# A nanobody on the helices and strand edge of a TscA antitoxin

The target is a TscA family type II antitoxin from Mammaliicoccus lentus.

Target sequence: MDKHLKMKVSRVTEHLDKVVTNIEDCRTHYNIVTELGVTTEQYLEKVIQYISTSLRNVYFELEHESDDYQVINEVLKVLGTSLENKKESYQVTVLDVDGQHDEIESREQFLCGILEWAFNYIIENIDLEDYTECTS

Starting nanobody: EVQLVESGGGLVQPGGSLRLSCAASGGFLSGGSVGWFRQAPGKEREFVAAIRPSDGSTAYADSVKGRFTISADNSKNTAYLQMNSLKPEDTAVYYCAKQNPFGELDWGQGTLVTVSS

Backbone model:
Amino acid sequence: MDKHLKMKVSRVTEHLDKVVTNIEDCRTHYNIVTELGVTTEQYLEKVIQYISTSLRNVYFELEHESDDYQVINEVLKVLGTSLENKKESYQVTVLDVDGQHDEIESREQFLCGILEWAFNYIIENIDLEDYTECTS
Amino acid sequence: EVQLVESGGGLVQPGGSLRLSCAASGGFLSGGSVGWFRQAPGKEREFVAAIRPSDGSTAYADSVKGRFTISADNSKNTAYLQMNSLKPEDTAVYYCAKQNPFGELDWGQGTLVTVSS
């Protein structure tokens, strides 16, 4: 991926990071500052739609056979499926320090997990080191 | 999606060692935890070990702590289970599994480990 495209992906990942890190703050701020009628679930769905649109712009410029193309394509598929797969609750299997656990998640919790997954999947599999803006 | 292929199983004497491999294709091993499970004949499948490739954190079943080591090599898209000091009770089919983003496990087909004198 050229540096122009890396810059676009890096901006998307910075947005993802802020949303995932500050989900409670974003929810509170959004509900206070904006007009009523937007739940946390609706907000998260709008974020997913925005991220998808931004990544689609990168996707169409990537080399079709590249590893970066495969990463972005997988993220877009997962984001799209998460919007279409609406349930009241989700049974989730977690592998962690306590071994295997089954948990029940609300759609809000599920969508937060999808966004966190997308962030981690991008930063682990796309080399963004050439584009690291350190602004203080 | 991700397809997992285990290898490295076989026949080994008590006290011996084996290293199992779990190669991923059709997706990347990173982006979720990877685990090893085992199923002995006539028993339920049980958790053995897990690793989160993002930070390297690990978990082990009590029965294998100190004897087994899970690791991952993201450049080879492969997870490993190093099994040392093997005992007859470690005889089982060993499966690797990966968390997908939807909270499900994707399973491999398994590799047989037999520990017998």
């Amino acid at each position: 991926m050229d540096k122009h495209l890396k810059m676009k992906v890096s901006r998307v990942t910075e947005h993802l990071d802020k949303v995932v890190t500050n989900i409670e703050d974003c929810r509170t701020h959004y509900n206070i500052v904006t007009e009523l009628g937007v739940t946390t679930e609706q907000y998260l769905e709008k974020v997913i739609q925005y991220i998808s649109t931004s990544l689609r712009n990168v996707y169409f410029e990537l080399e079709h056979e590249s590893d970066d193309y495969q990463v972005i394509n997988e993220v877009l598929k997962v984001l799209g499926t998460s919007l279409e797969n609406k349930k009241e609750s989700y049974q989730v299997t977690v592998l962690d320090v306590d071994g295997q656990h089954d948990e029940i998640e609300s759609r809000e919790q599920f969508l937060c997990g999808i966004l966190e997954w997308a962030f981690n999947y991008i930063i682990e599999n796309i080399d963004l080191e050439d584009y690291t803006e350190c602004t203080s | 999606e991700v397809q997992l292929v285990e290898s490295g199983g076989g026949l080994v004497q008590p006290g011996g060692s084996l290293r199992l491999s779990c190669a991923a294709s059709g997706g990347f091993l990173s982006g979720g935890s990877v685990g090893w499970f085992r199923q002995a004949p006539g028993k339920e499948r049980e958790f053995v070990a897990a690793i989160r490739p993002s930070d390297g954190s690990t978990a082990y079943a009590d029965s294998v702590k100190g004897r087994f080591t899970i690791s991952a090599d993201n450049s080879k898209n492969t997870a490993y289970l190093q099994m040392n000091s093997l005992k007859p009770e470690d005889t089982a089919v060993y499966y690797c599994a990966k968390q997908n983003p939807f909270g499900e496990l994707d399973w491999g087909q398994g590799t047989l480990v037999t520990v017998s004198s």

Numbering runs sequentially along each chain, without an antibody scheme. All structures and outcomes here are computed, with predicted interfaces rather than assays deciding each comparison.

The binder's CDR1 lies against a target helix bearing Trp117, Tyr121, Glu124 and Asn125. Its CDR3 sets Pro101 and Phe102 against a largely nonpolar helical surface and hydrogen-bonds to the target strand at Thr93 and Leu95, while CDR2 and the framework meet the adjoining loop. Each trial modifies the working design, the best so far.

## CDR3 between strand and helices

Trial 1 gives the binder leucine in place of Gly35, glycine in place of Ala50 and glutamine in place of Phe102. Gly35 and Ala50 graze the target's Leu95; Phe102 rests on its Val78, Thr81, Phe110 and Ile114. The swaps are predicted to leave a much weaker binder. No reliable pose emerges. Polar glutamine plausibly suits that greasy patch poorly, though the other replacements may contribute.

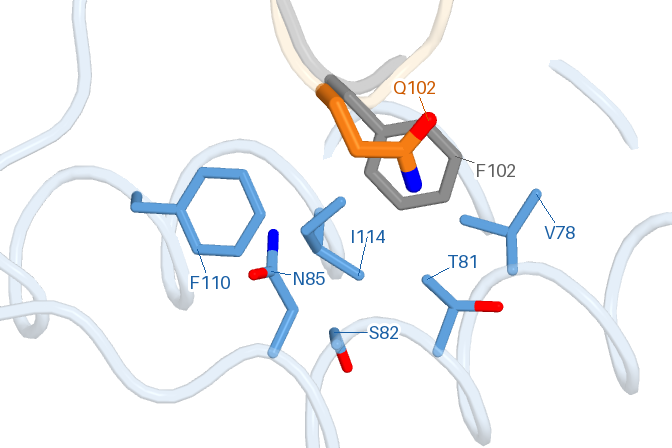
Glutamine in place of binder Phe102 near target Val78, Phe110 and Ile114, with the old side chain gray, the new orange and target residues blue. Each close-up shows one of several predicted models, with close polar atoms joined by dashes; only those that persist from model to model count as bonds in the text.

Trial 2 puts tyrosine in place of the binder's Gln99, which hydrogen-bonds to the target backbone at Thr93 and Leu95. Here predicted binding drops sharply. The binder finds no dependable placement, suggesting that a bulky ring fits badly against the strand.

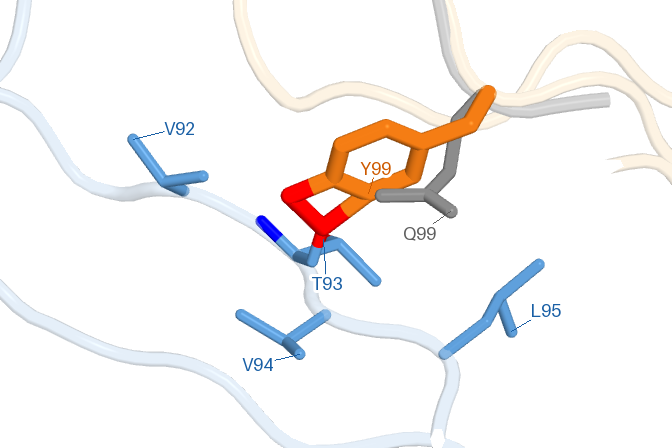
Tyrosine in place of binder Gln99, beside target Thr93 and Leu95.

Trial 3 brings serine in place of Ala97, tyrosine in place of Phe102, proline in place of Gly103 and glutamine in place of Leu105. Binder Ala97 and Leu105 touch target Leu95, the former lightly; Phe102 covers the nonpolar patch, and Gly103 pairs backbones with target Thr93. The binder is now expected to bind far less readily. Its pose is unresolved. Proline, lacking an amide hydrogen, could disrupt the pairing, but is not tested alone.

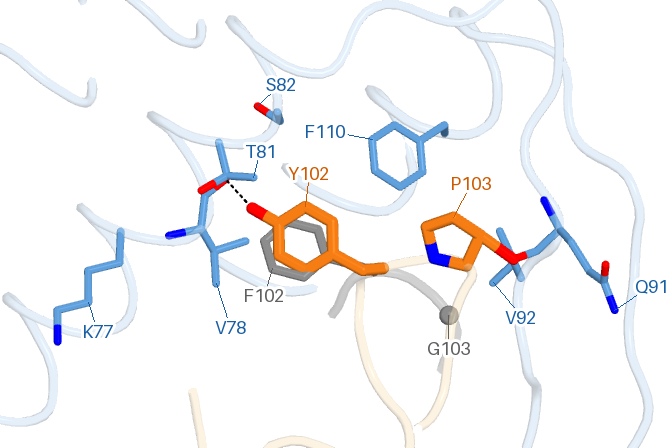
Tyrosine and proline in place of binder Phe102 and Gly103, near target Val78, Val92 and Phe110.

## CDR1 and the helical surface

Trial 4 introduces lysine in place of Phe28, valine in place of Gly31 and isoleucine in place of Arg52. On the target, Phe28 contacts Val71, Tyr121 and Asn125, Gly31's backbone bonds to Trp117 and Glu124, and Arg52 skims Asp96. Through these replacements predicted affinity rises, and this becomes the working design. Lys28 contacts only Asn125 and binder Ser30 loses its bond there, but Val31 lies against target Asn120, Tyr121 and Glu124, and Ile52 against Asp96. The added packing may outweigh the losses.

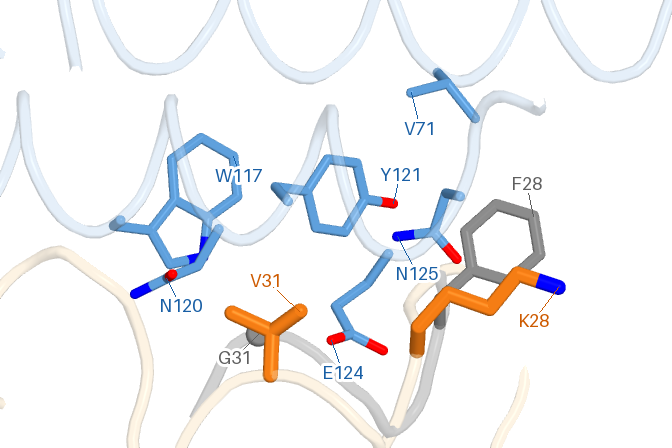
Lysine and valine in place of binder Phe28 and Gly31, near target Tyr121, Glu124 and Asn125.

Trial 5 has threonine in place of Val34, arginine in place of Thr58 and alanine in place of Pro101. The first two binder residues brush target Leu95 and Val97 respectively; Pro101 sits on target Val78 and Trp117. The set leaves predicted potency about equal, and is not kept. Ala101 retains both partners, so a small nonpolar group may suffice. Arg58 makes no lasting contact, and binder Gln99 loses its bond to Leu95.

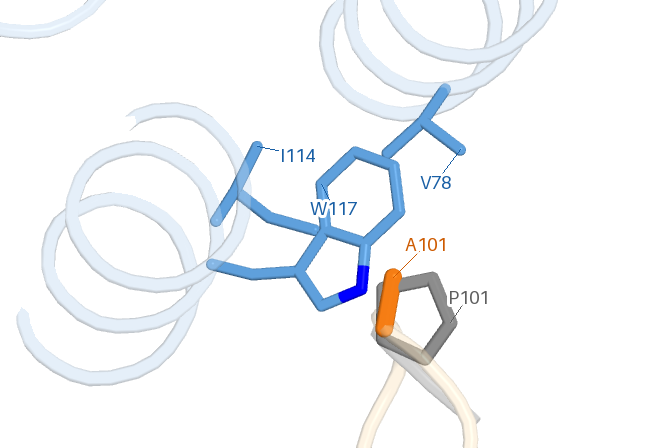
Alanine in place of binder Pro101, beside target Val78 and Trp117.

## The strand edge and its neighbours

Trial 6 combines leucine in place of Gly27, serine in place of Lys28, leucine in place of Ala59 and lysine in place of Gln99. The original binder residues respectively graze target Tyr121, contact Asn125, contact Val97 and bond to the strand. Swapping these in yields a far weaker binder in the prediction. With no trustworthy pose, crowding at Val97 and disturbed strand bonding remain conjectures.

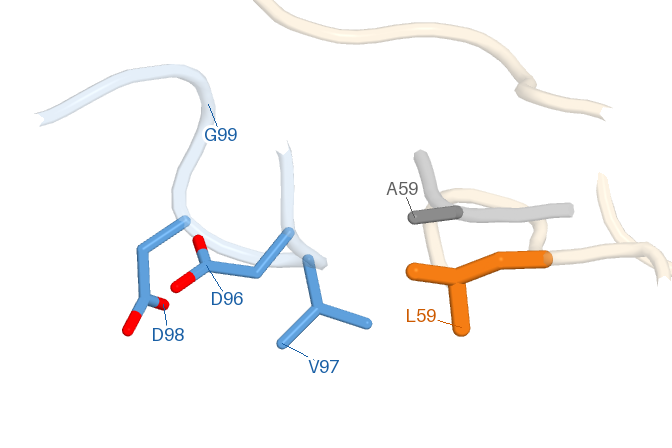
Leucine in place of binder Ala59, near target Asp96, Val97 and Asp98.

Trial 7 uses glycine in place of Lys28, glutamine in place of Gly35, arginine in place of Gln99 and glutamine in place of Pro101. These binder positions meet target Asn125, Leu95, the strand backbone and the Val78–Trp117 surface respectively. Here computed binding falls steeply. No clear pose forms; larger polar groups may be hard to accommodate at the last three sites.

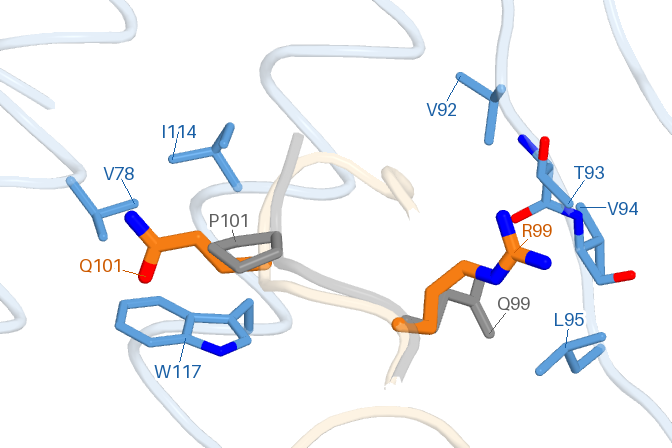
Arginine and glutamine in place of binder Gln99 and Pro101, overlaid on the earlier pose near target Thr93, Leu95 and Trp117.

Trial 8 puts glutamate in place of binder Gln99, which bonds to target Thr93 and Leu95 and leans on Val94. The binder is now predicted to bind more readily, and the replacement is kept. Glu99 bonds to Leu95's backbone and packs against that residue, giving up the other contacts. Glutamate has glutamine's reach and accepts hydrogen bonds well, although the contacts alone do not explain the gain.

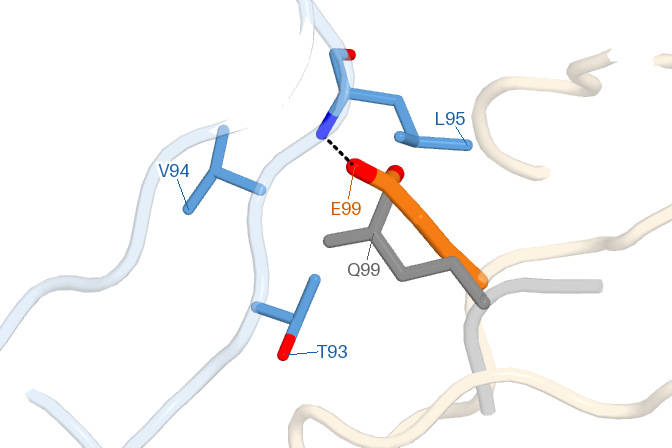
Glutamate in place of binder Gln99, beside target Thr93, Val94 and Leu95.

Trial 9 sets glutamine in place of binder Glu104, which has no stable partner. With this replacement modelled affinity holds steady, and the working design stands. Gln104 bonds to the backbone of target Gln91, perhaps merely replacing a bond to water.

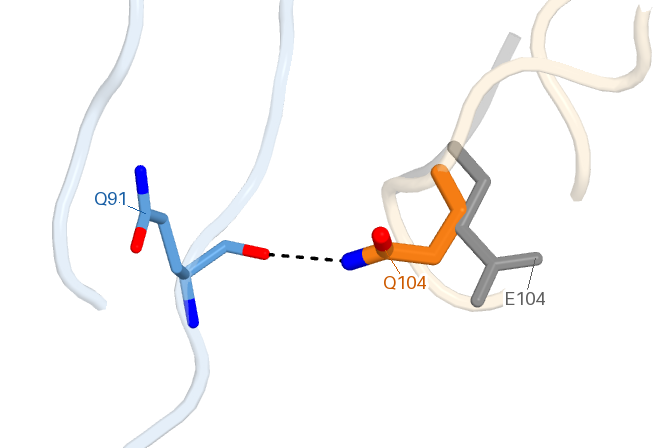
Glutamine in place of binder Glu104, beside target Gln91.

Trial 10 takes asparagine in place of Val31, tryptophan in place of Ala97 and phenylalanine in place of Glu99. Binder Val31 contacts target Asn120 and Glu124, while Ala97 skims Leu95 and Glu99 bonds to it. These are expected to render the binder far less potent. Its placement is uncertain. The rings may crowd the strand, and phenylalanine's side chain cannot make glutamate's hydrogen bond.

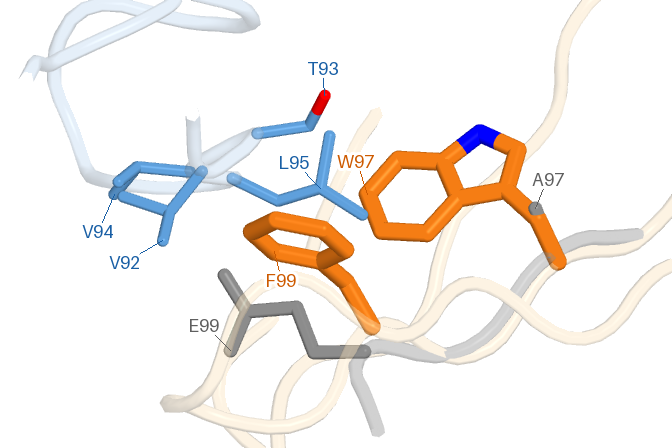
Phenylalanine and tryptophan in place of binder Glu99 and Ala97, overlaid on the earlier pose near target Thr93 and Leu95.

## The rim and centre of the interface

Trial 11 supplies threonine in place of Ser30, glycine in place of Ser54, arginine in place of Gly103 and glutamine in place of Glu104. Binder Ser30 brushes target Glu124, Gly103 pairs with Thr93, and the others lack steady partners. The swaps give a predicted stronger binder, the new working design.

Arg103 keeps the backbone pairing, lies on target Val92 and forms a salt bridge with target Glu105. Thr30 bonds to target Asn125 and Gln104 to Gln91, while Gly54 stays free. Elsewhere, binder Lys28 pairs with target Asp67, and binder Phe47 and Ala50 close on Leu95. Charge complementarity plausibly helps, but no replacement can take sole credit, and Gln104 alone is neutral in trial 9.

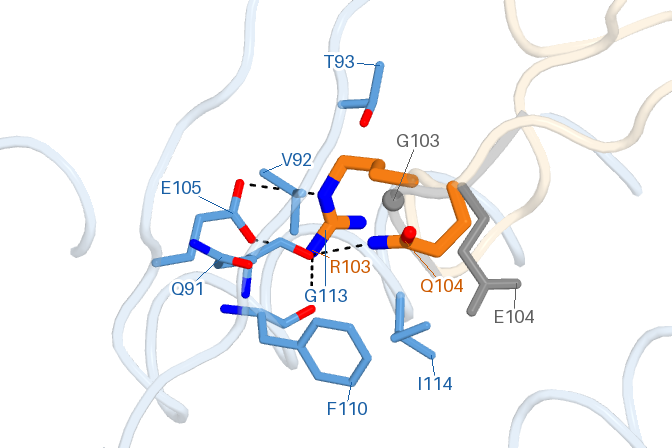
Arginine and glutamine in place of binder Gly103 and Glu104, near target Gln91, Val92, Thr93 and Glu105.

Trial 12 places phenylalanine in place of Ser33, asparagine in place of Ser57, aspartate in place of Glu99 and serine in place of Pro101. Binder Ser33 and Glu99 bond to target Leu95, Pro101 rests on Val78 and Trp117, and Ser57 has no steady partner. Here predicted binding falls a long way. No convincing pose appears. Phenylalanine removes a bonding hydroxyl, and aspartate may be too short to reach the strand.

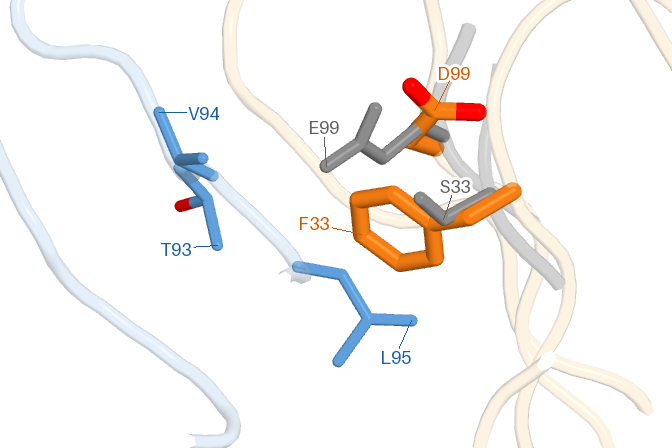
Phenylalanine and aspartate in place of binder Ser33 and Glu99, overlaid on the earlier pose near target Leu95.

Trial 13 installs phenylalanine in place of Lys28, arginine in place of Ile52, arginine in place of Glu99 and glycine in place of Arg103. These binder residues engage target Asp67, Asp96, Leu95 and Glu105 respectively. The binder is now modelled as binding much less readily. Both salt bridges vanish, Arg52 only skims Asp96, and Arg99 bonds to Thr93 instead of Leu95. Binder Phe37 and Phe47 also leave Leu95, and Thr30 loses its bond, suggesting a widely loosened interface.

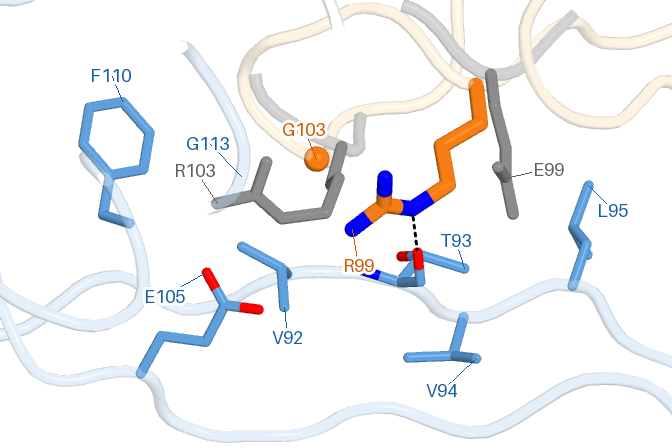
Glycine and arginine in place of binder Arg103 and Glu99, near target Thr93, Leu95 and Glu105.

Trial 14 brings aspartate in place of Gly27, threonine in place of Lys28 and proline in place of Glu99. Binder Gly27 grazes target Tyr121, Lys28 engages Asp67, Tyr121 and Asn125, and Glu99 bonds to Leu95. Through these replacements computed affinity falls heavily. Thr28 loses hold of the target, binder Thr30 and Val31 shed helix contacts, and Pro99 touches Leu95 without bonding. Both CDR1 and the strand attachment appear weakened.

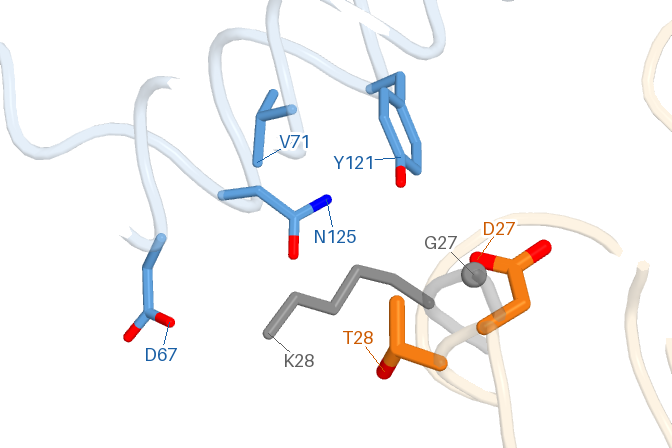
Threonine and aspartate in place of binder Lys28 and Gly27, near target Asp67, Tyr121 and Asn125.

Trial 15 has isoleucine in place of Val31, tryptophan in place of Phe102 and glycine in place of Arg103. Binder Val31 lies on target Trp117, Asn120 and Tyr121, Phe102 covers the nonpolar patch, and Arg103 pairs with Glu105. The set is predicted to render the binder less potent. Ile31 additionally reaches target Glu124 and Trp102 reaches Ser82, but both salt bridges and some packing on Leu95 disappear. Extra bulk apparently does not compensate.

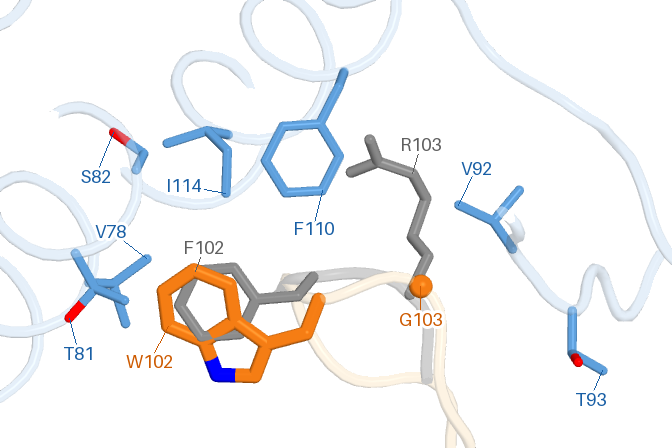
Tryptophan and glycine in place of binder Phe102 and Arg103, near target Ser82, Val92 and Phe110.

Trial 16 joins leucine in place of Gly35, aspartate in place of Ile52, valine in place of Phe102 and phenylalanine in place of Gln104. The original binder residues meet target Leu95, Asp96, the nonpolar patch and Gln91 respectively. The swaps leave a much weaker predicted binder. The pose is indeterminate; Asp52 may repel Asp96, and valine may underfill the patch.

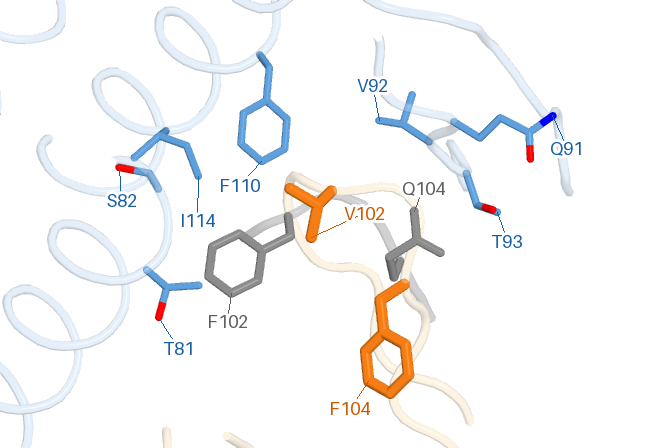
Valine and phenylalanine in place of binder Phe102 and Gln104, overlaid on the earlier pose near target Gln91, Phe110 and Ile114.

## The interface as a whole

The best design is that of trial 11, which also carries the replacements of trials 4 and 8. It is predicted to bind far better than the start, with moderate confidence in the modelled interface.

Final nanobody: EVQLVESGGGLVQPGGSLRLSCAASGGKLTVGSVGWFRQAPGKEREFVAAIIPGDGSTAYADSVKGRFTISADNSKNTAYLQMNSLKPEDTAVYYCAKENPFRQLDWGQGTLVTVSS

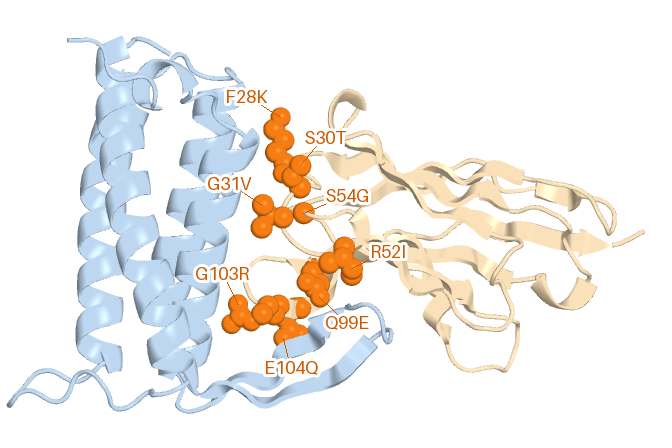
The final complex, target pale blue and binder pale orange, with side chains that differ from the start as orange spheres.

Along the target strand, the predictions favor glutamate at binder position 99 and a small hydrogen-bonding Ser33, both addressing Leu95's backbone, with position 103 free to pair with Thr93. On the helices they favor phenylalanine at binder 102, proline or alanine at 101 and valine at 31. At the rim, they favor designs with binder Lys28 and Arg103 facing target Asp67 and Glu105, Thr30 bonding to Asn125, and Ile52 against Asp96.

They disfavor tyrosine at binder 99. Other warnings come only from combined replacements: basic, shorter or nonpolar residues at 99, bulk at 33, 35 or 97 near target Leu95, proline at 103, departures from Phe102, and loss of the rim's positive charges.